# Mutating a minibinder against a Burkholderiaceae peptidase

The starting design was a 65-residue minibinder with three helices and a short tail, set against a peptidase from Burkholderiaceae.

Target sequence: MTDAARTDADILAATRHWLTRAVIGLNLCPFAKSVHVKQQIRYAISRATSLDAALADLESELRLLEAADPDDIDTTLVIFPDTFDDFTDYNEALWFADRLLRQLRLDGTLQIASFHPHYQFEGTEPDDIENYTNRSPYPILHLLREASIERAVDAFADAAVIYERNQATLRRLGHAGWHEWIAQRDGGEDQQDHANGGSAAKSPEATPRVRHSRAKRR

Starting binder: MDLKEAIAIAFDYVFFSLQSFSLERQMELFKKFISKVLNLKLSEEQEEELKKVVEEYYYKYRPKR

Co-folded model of the target and the binder:
Amino acid sequence: MTDAARTDADILAATRHWLTRAVIGLNLCPFAKSVHVKQQIRYAISRATSLDAALADLESELRLLEAADPDDIDTTLVIFPDTFDDFTDYNEALWFADRLLRQLRLDGTLQIASFHPHYQFEGTEPDDIENYTNRSPYPILHLLREASIERAVDAFADAAVIYERNQATLRRLGHAGWHEWIAQRDGGEDQQDHANGGSAAKSPEATPRVRHSRAKRR
Amino acid sequence: MDLKEAIAIAFDYVFFSLQSFSLERQMELFKKFISKVLNLKLSEEQEEELKKVVEEYYYKYRPKR
């Protein structure tokens, strides 16, 4: 099935769906929910069809993120629907992306994480389930701030008293009580993030949640 | 809580966010998570064991060339 007719709106919807259902919903990244709820994620679609054009768009997005207020844009997902379909080509592009980051003197300030529909980690077979943490609907370069990740870890540690209290509450609630709680749909609706070329709207504050979604053992 | 349990918890919570970081930075943040969030003080032997495990994870979870 070719997707040559996919619109930017379709691409954004699929990417947001993946973020909310897989990344956040399976608790793959406990820090992603905060920036999502605060509407601090920029979604940028690159319609590049070549490596050189993709790297030009990447450079533009890196400079935009560098200059942006983290409260407006904390992180950027650069989406490439029209290139890098082959994971080997995508992986080669990662080398050039890392080189670009260093040439801009942004290494140590920004990081580029990788996501791809056919993502494979070095130590795995293609069908290994652990590859799914990085399998996005489109090739994506995720631009993130080192300082934002450090602050998230520090804030998590600083809230250790609250975290332990919430854990004690969960233990008292028990397995059945937890499932009843979750089934009641107690969360708010997802907030919309702005896409391409615009400043993001400000987000409300979010409370971190703790989940173990990796494996269920009986 | 023993070190093996602490590493498993830390991996679930921070690996996704840290996978693009250098090995040294991943080690620093894993250690911070274990000490500050899980409140587990590590002996020098346990820190060395942690370093070996983080290094193993780092090389296993690189995008395959």
């Amino acid at each position: 099935m070719t997707d040559a007719a996919r619109t930017d709106a379709d691409i954004l919807a699929a990417t947001r769906h993946w973020l909310t259902r897989a990344v956040i919903g399976l608790n793959l990244c406990p820090f992603a929910k905060s920036v999502h709820v605060k509407q601090q994620i920029r979604y940028a679609i690159s319609r590049a069809t070549s490596l050189d054009a993709a790297l030009a768009d990447l450079e533009s997005e890196l400079r935009l993120l560098e200059a942006a207020d983290p409260d407006d844009i904390d992180t950027t997902l650069v989406i490439f629907p029209d290139t890098f379909d082959d994971f080997t080509d995508y992986n080669e592009a990662l080398w050039f992306a890392d080189r670009l980051l260093r040439q801009l003197r942004l290494d140590g300030t920004l990081q580029i994480a990788s996501f791809h529909p056919h993502y494979q980690f070095e130590g795995t077979e293609p069908d290994d389930i652990e590859n799914y943490t990085n399998r996005s609907p489109y090739p994506i370069l995720h631009l993130l701030r080192e300082a934002s990740i450090e602050r998230a870890v520090d804030a998590f540690a600083d809230a250790a008293v609250i975290y332990e209290r919430n854990q004690a509450t969960l233990r008292r609630l028990g397995h059945a009580g937890w499932h009843e709680w979750i089934a009641q749909r107690d969360g708010g609706e997802d907030q919309q993030d702005h896409a391409n070329g615009g400043s993001a709207a400000k987000s409300p504050e979010a409370t971190p949640r703790v989940r173990h979604s990796r494996a269920k053992r009986r | 809580m023993d070190l093996k349990e602490a590493i498993a918890i830390a991996f679930d919570y921070v690996f996704f966010s840290l996978q693009s970081f250098s090995l040294e930075r991943q080690m620093e943040l894993f250690k911070k998570f274990i000490s500050k969030v899980l409140n587990l003080k590590l002996s020098e032997e346990q820190e060395e064991e942690l370093k070996k495990v983080v290094e193993e994870y780092y090389y296993k979870y690189r995008p395959k060339r």

On the binder's first helix, Tyr13 rested on target Phe156, and Phe16 sat among target Leu28, Cys29 and Phe115. The second helix also covered target Phe156 and formed salt bridges with target Glu150 and Asp154. The tail paired its backbone with that of target Gln120 and Glu122.

All structures and binding effects here were computed, and it would take experiments to confirm them.

## Y13F, Q19A and S20T

These first-helix mutations made the modelled interaction much weaker. Ala19 could not supply the side-chain hydrogen bond that Gln19 had made to target Asn134, while position 13 lost a hydroxyl and position 20 gained a methyl. No reliable pose emerged, so the cause stayed uncertain. The start remained the working design.

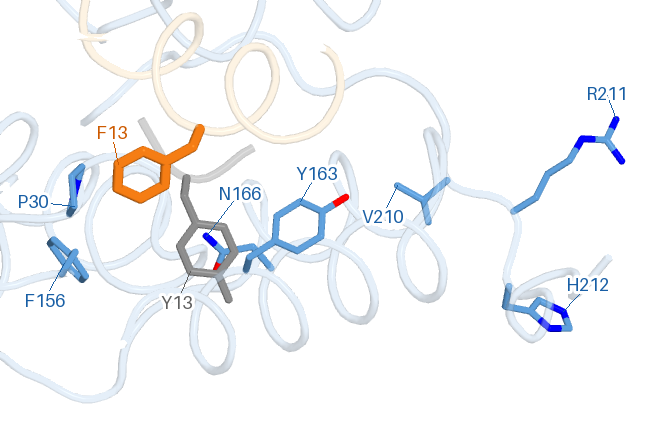
Y13F, with the old side chain in gray, the new in orange, and target residues including Pro30 and Phe156 in blue. Here and below, any dashes link polar atoms that lie close in one sampled model; the discussion ignores those that don't recur across predictions.

## F16L and V37L

With a new leucine in each of the first two helices, the modelled interaction grew stronger. Leu16 only grazed the patch that Phe16 had filled. Leu37, longer than valine, moved from target Phe156 and Ala157 to Ala160 and Val161, and the shifted binder brought Met1 and Ile9 against target Glu164. The new packing may have outweighed the loss. This became the working design.

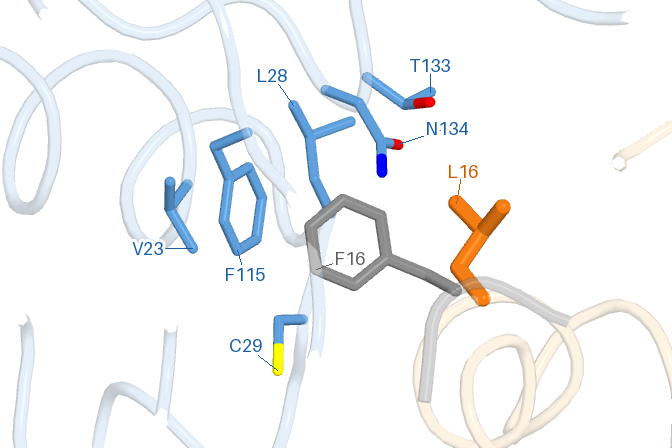
F16L beside target Leu28, Cys29, Phe115 and Thr133.

## Y13F, S20T and F21M

A much weaker modelled interaction followed these mutations in the first helix and the loop after it. Phe13 kept target Phe156 but lost Ala160. Flexible Met21 held target Gln111 but gave up Glu146 and Ile149, which the ring had covered. Thr20, like serine, touched target Ala113, so thinner packing at the other two positions seemed the likelier cost.

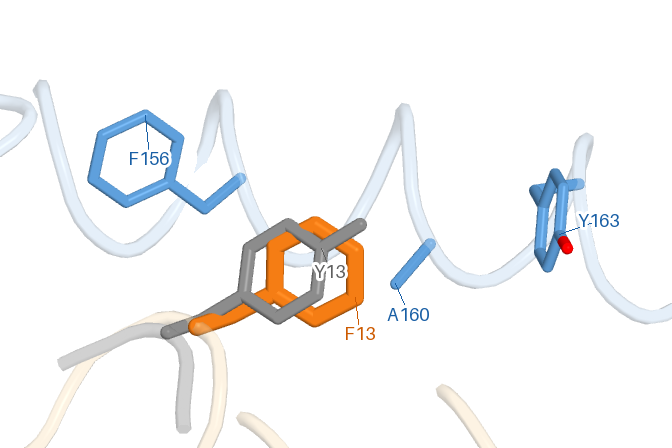
Y13F near target Phe156, Ala160 and Tyr163.

## Q19P, S20T and F21M

Combining S20T and F21M with Q19P instead strengthened the modelled interaction. Pro19 traded the hydrogen bond to target Asn134 for packing on Leu94, Ala113 and Ser114. In the shifted pose, Thr20 hydrogen-bonded to target Gln111 and the Ile112 backbone, while the backbone of Met21 also bonded to Gln111. Proline's rigid ring may have helped position its neighbours. All three mutations were carried forward.

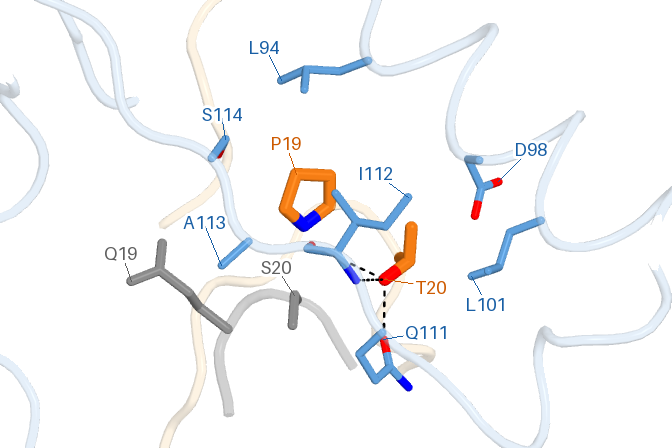
S20T and Q19P, with the old binder laid onto the new pose, near target Leu94, Gln111 and Ile112.

## A8Q, I9V and K36Q

The modelled interaction weakened with this set. On the second helix, neutral Gln36 still touched target Ala157 but lost lysine's salt bridges to Asp154 and Asp158, a plausible cost beside such an acidic surface. On the first helix, Val9 gained target Phe156 as the pose moved, and Gln8 found no lasting partner.

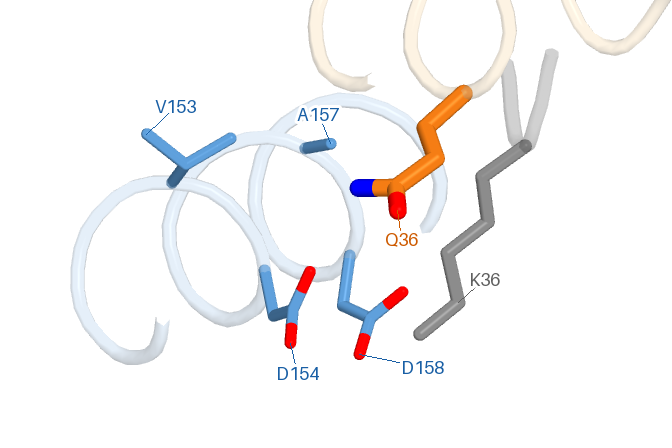
K36Q beside target Asp154, Ala157 and Asp158.

## D12E, F33W and K64E

Here the modelled interaction became far weaker. Locally, little looked amiss: Glu12 stayed peripheral, Trp33 added target Val153, and Glu64 kept its backbone bonds in the tail. But the binder moved, separating Pro19 from target Ala113 and Leu37 from target Val161. Tryptophan's bulk, or a negative charge beside target Glu122, may have contributed.

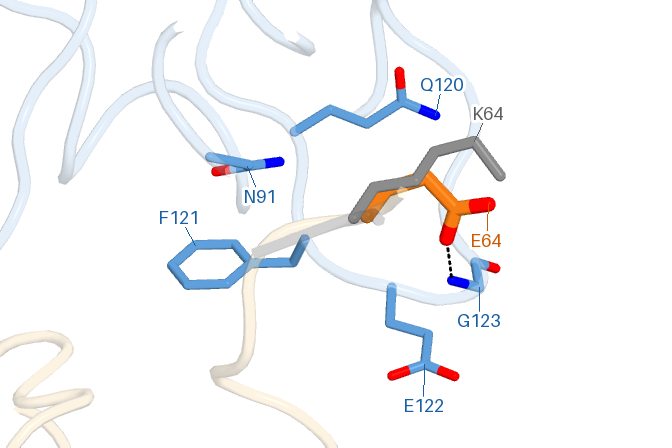
K64E near target Asn91, Gln120 and Glu122.

## Y13F and P19A

This first-helix pair sharply weakened the modelled interaction. Phe13 added target Pro30. Ala19 gained a backbone bond to target Ile112 but lost proline's packing on Ala113 and Ser114, and binder Leu18 came away from target Gln111 and Ala113. Removing proline may have loosened this segment, although the lost tyrosine hydroxyl could also have mattered.

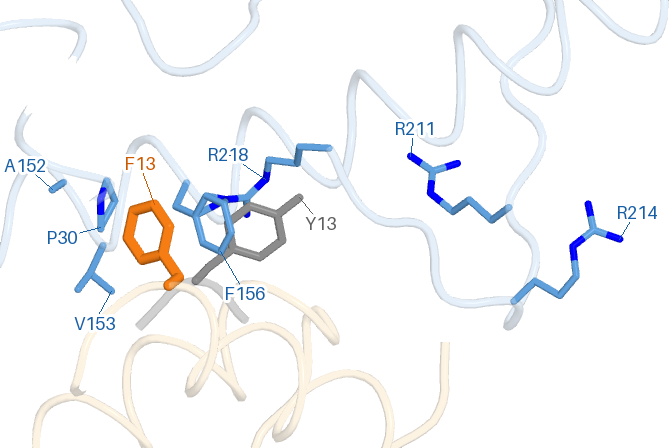
Y13F among target Pro30, Val153 and Phe156.

## R25K, P63I and K64W

One second-helix mutation and two in the tail left the modelled interaction much weaker. Lys25 kept the salt bridge to target Glu150 but lost Glu146. Ile63 packed more widely than proline, while Trp64 turned toward target Leu94, Trp95 and Asp98, giving up backbone bonds to Asn91 and Gln120. The added hydrophobic packing apparently came at the expense of the tail's alignment.

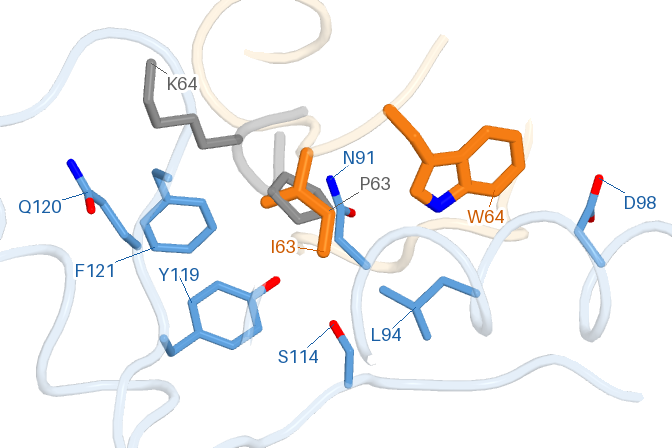
P63I and K64W near target Asn91, Leu94 and Gln120.

## F15R, R25K and F33Y

The modelled interaction got stronger with these helix mutations. Where Phe15 had lacked a stable partner, Arg15 lay against target Leu28 and hydrogen-bonded to its backbone, a job suited to a long hydrogen-bond donor. Tyr33 moved from target Phe156 and Ala157 to Ile149 and Val153, and Lys25 bridged only to target Glu146. The new pose also set binder Tyr13 against target Pro30 and Ile149. The three mutations entered the working design together.

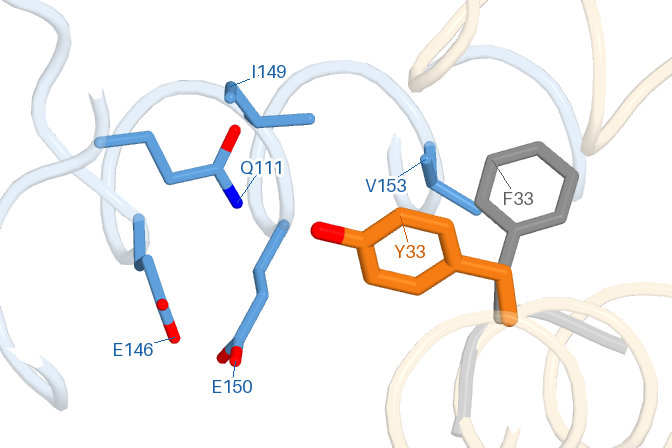
F33Y, with the old binder laid onto the new pose, beside target Ile149 and Val153.

## L16S, L29I and P63V

These mutations greatly weakened the modelled interaction. Small, polar Ser16 gained a backbone bond to target Ser114 but lost Cys29, while Ile29 stayed marginal on the second helix. Val63 lost proline's backbone bond to target Asn91, and binder Arg65 lost its bond to target Glu122, suggesting a less well ordered tail.

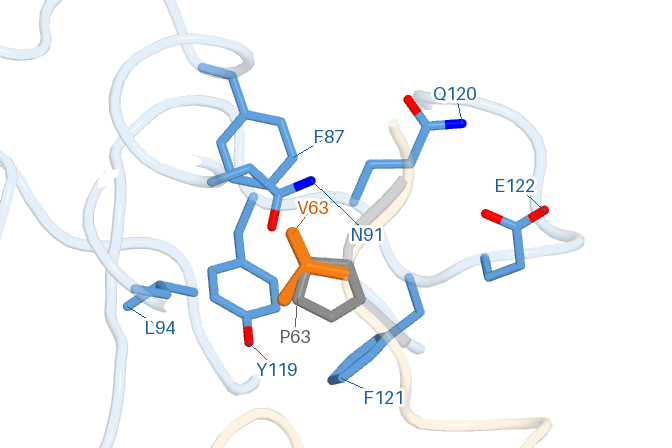
P63V near target Phe87, Asn91 and Leu94.

## D12S, T20I and K25Q

The result was a far weaker modelled interaction. Ile20 packed more broadly than threonine but, lacking a hydroxyl, lost the hydrogen bond to the target's Ile112 backbone. Gln25 lost the salt bridge to target Glu146, and Ser12, like aspartate, merely brushed target Pro30. The missing polar links were the likeliest explanation.

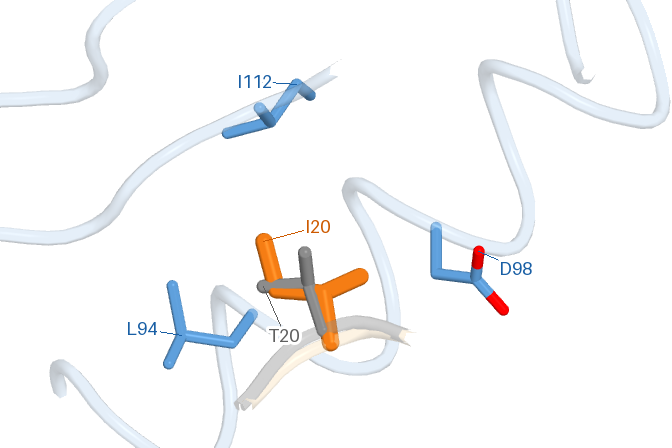
T20I beside target Leu94, Asp98 and Ile112.

## P19Y, T20L and K64Q

In this design the modelled interaction weakened steeply. Tyr19 reached target Phe121, but Leu20 only packed against target Ile112, where threonine had hydrogen-bonded. Gln64 preserved its backbone bonds, although binder Tyr61 and Arg65 lost their links to target Phe121 and Glu122. Larger side chains seemed a poor exchange for the proline and threonine pair.

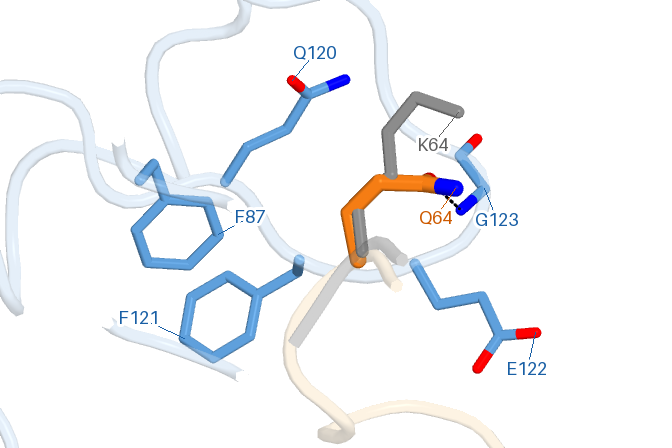
K64Q near target Gln120, Glu122 and Gly123.

## L16M, T20W and P63Y

Changing two first-helix positions and the tail's proline made the modelled interaction much weaker. Leu16 had touched target Cys29 and Phe115, Thr20 target Leu94, and Pro63 target Phe87 and Asn91. The large new rings may not have fitted, but there was no dependable pose to inspect.

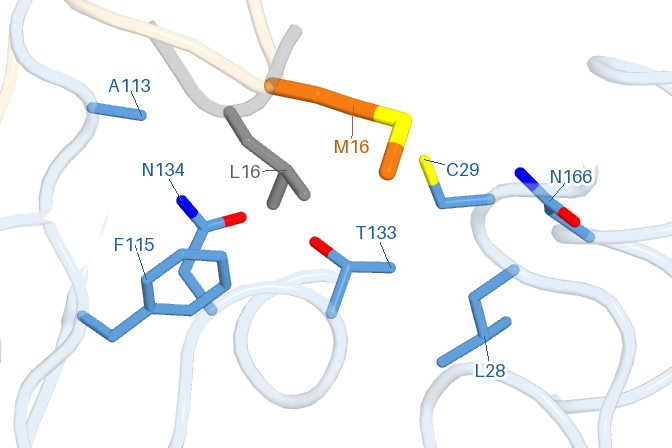
L16M among target Leu28, Cys29 and Phe115.

## Y13L, R15W and K64N

The modelled interaction came out far weaker. Leu13 exchanged target Ile149 and Ala152 for Phe31 and Phe156, while Trp15 and Asn64 kept their predecessors' hydrogen bonds. Binder Lys32 and Lys36 lost packing on target Glu150 and Asp154, and binder Arg65 lost its backbone bond. These modest changes did not fully explain so large a drop.

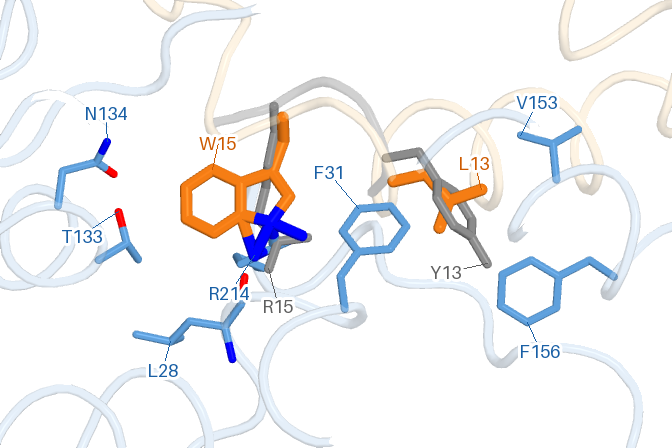
Y13L and R15W near target Leu28, Phe31 and Phe156.

## M1D, Y61R and K64R

Mutating both ends of the binder weakened the modelled interaction severely. Met1 had no steady partner, whereas Tyr61 had rested on target Phe121 and Lys64 had lain along target Gln120 and Glu122. Losing the aromatic contact might have unsettled the tail, but the new pose was too uncertain to tell.

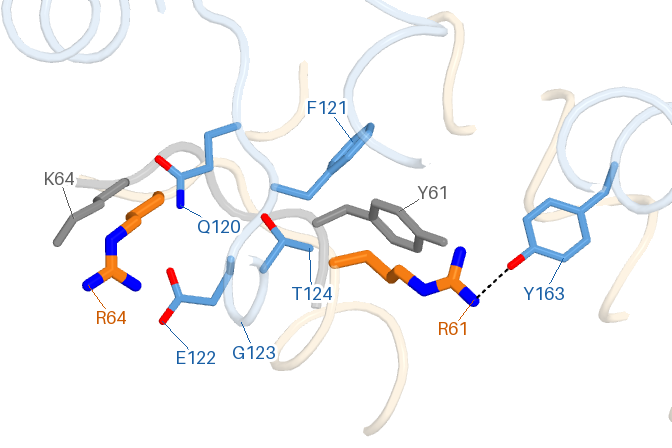
K64R and Y61R beside target Gln120, Phe121 and Glu122.

## R15I and K25R

This pair gave a much weaker modelled interaction. Arg25 preserved the salt bridge to target Glu146, but Ile15, shorter than arginine and without a side-chain donor, lost both the packing and the hydrogen bond at target Leu28. That pointed toward position 15, although neither mutation was tested alone.

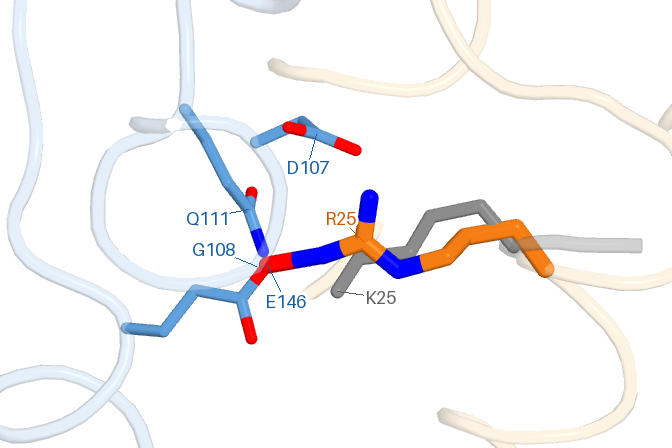
K25R near target Asp107, Gln111 and Glu146.

## The final design and what the target favored

The best design carried F15R, F16L, Q19P, S20T, F21M, R25K, F33Y and V37L. Its modelled interaction was far stronger than that of the start, and its interface was confidently predicted.

Final binder: MDLKEAIAIAFDYVRLSLPTMSLEKQMELFKKYISKLLNLKLSEEQEEELKKVVEEYYYKYRPKR

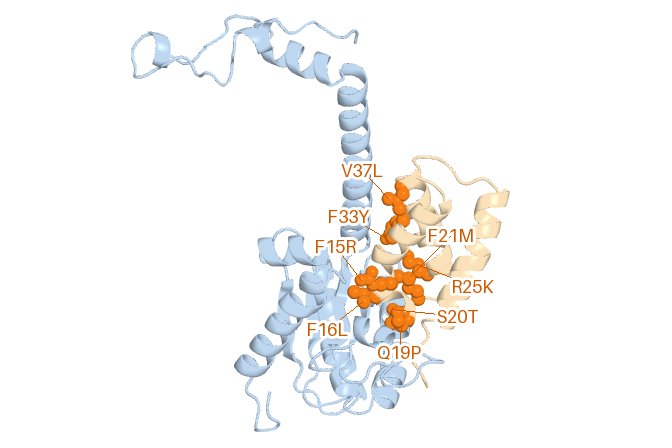
The final complex, with the target pale blue, the binder pale orange and side chains that differ from the start as orange spheres.

Because mutations came in groups, the preferences at single positions remained inferences. The predictions favored aromatic and aliphatic cover for the target's hydrophobic stretch from Ile149 to Ala157, supplied by binder Ile9, Tyr13, Tyr33 and Leu37, with Leu16 on target Cys29 and Phe115. Alongside, they favored positive charges at binder positions 25, 32 and 36, facing target Glu146, Glu150 and Asp154.

They also favored hydrogen bonds to the target's backbone: a long donor at binder position 15 for target Leu28, and a small hydroxyl-bearing residue at 20, following Pro19, for target Ile112. The binder's tail fared best with Tyr61, Pro63 and Lys64, its backbone bonded to target Asn91, Gln120 and Glu122.

The predictions disfavored designs that replaced Tyr13, neutralized Lys25 or Lys36, put a bulky hydrophobic residue at position 20, or altered the tail, even when the new side chains added packing of their own.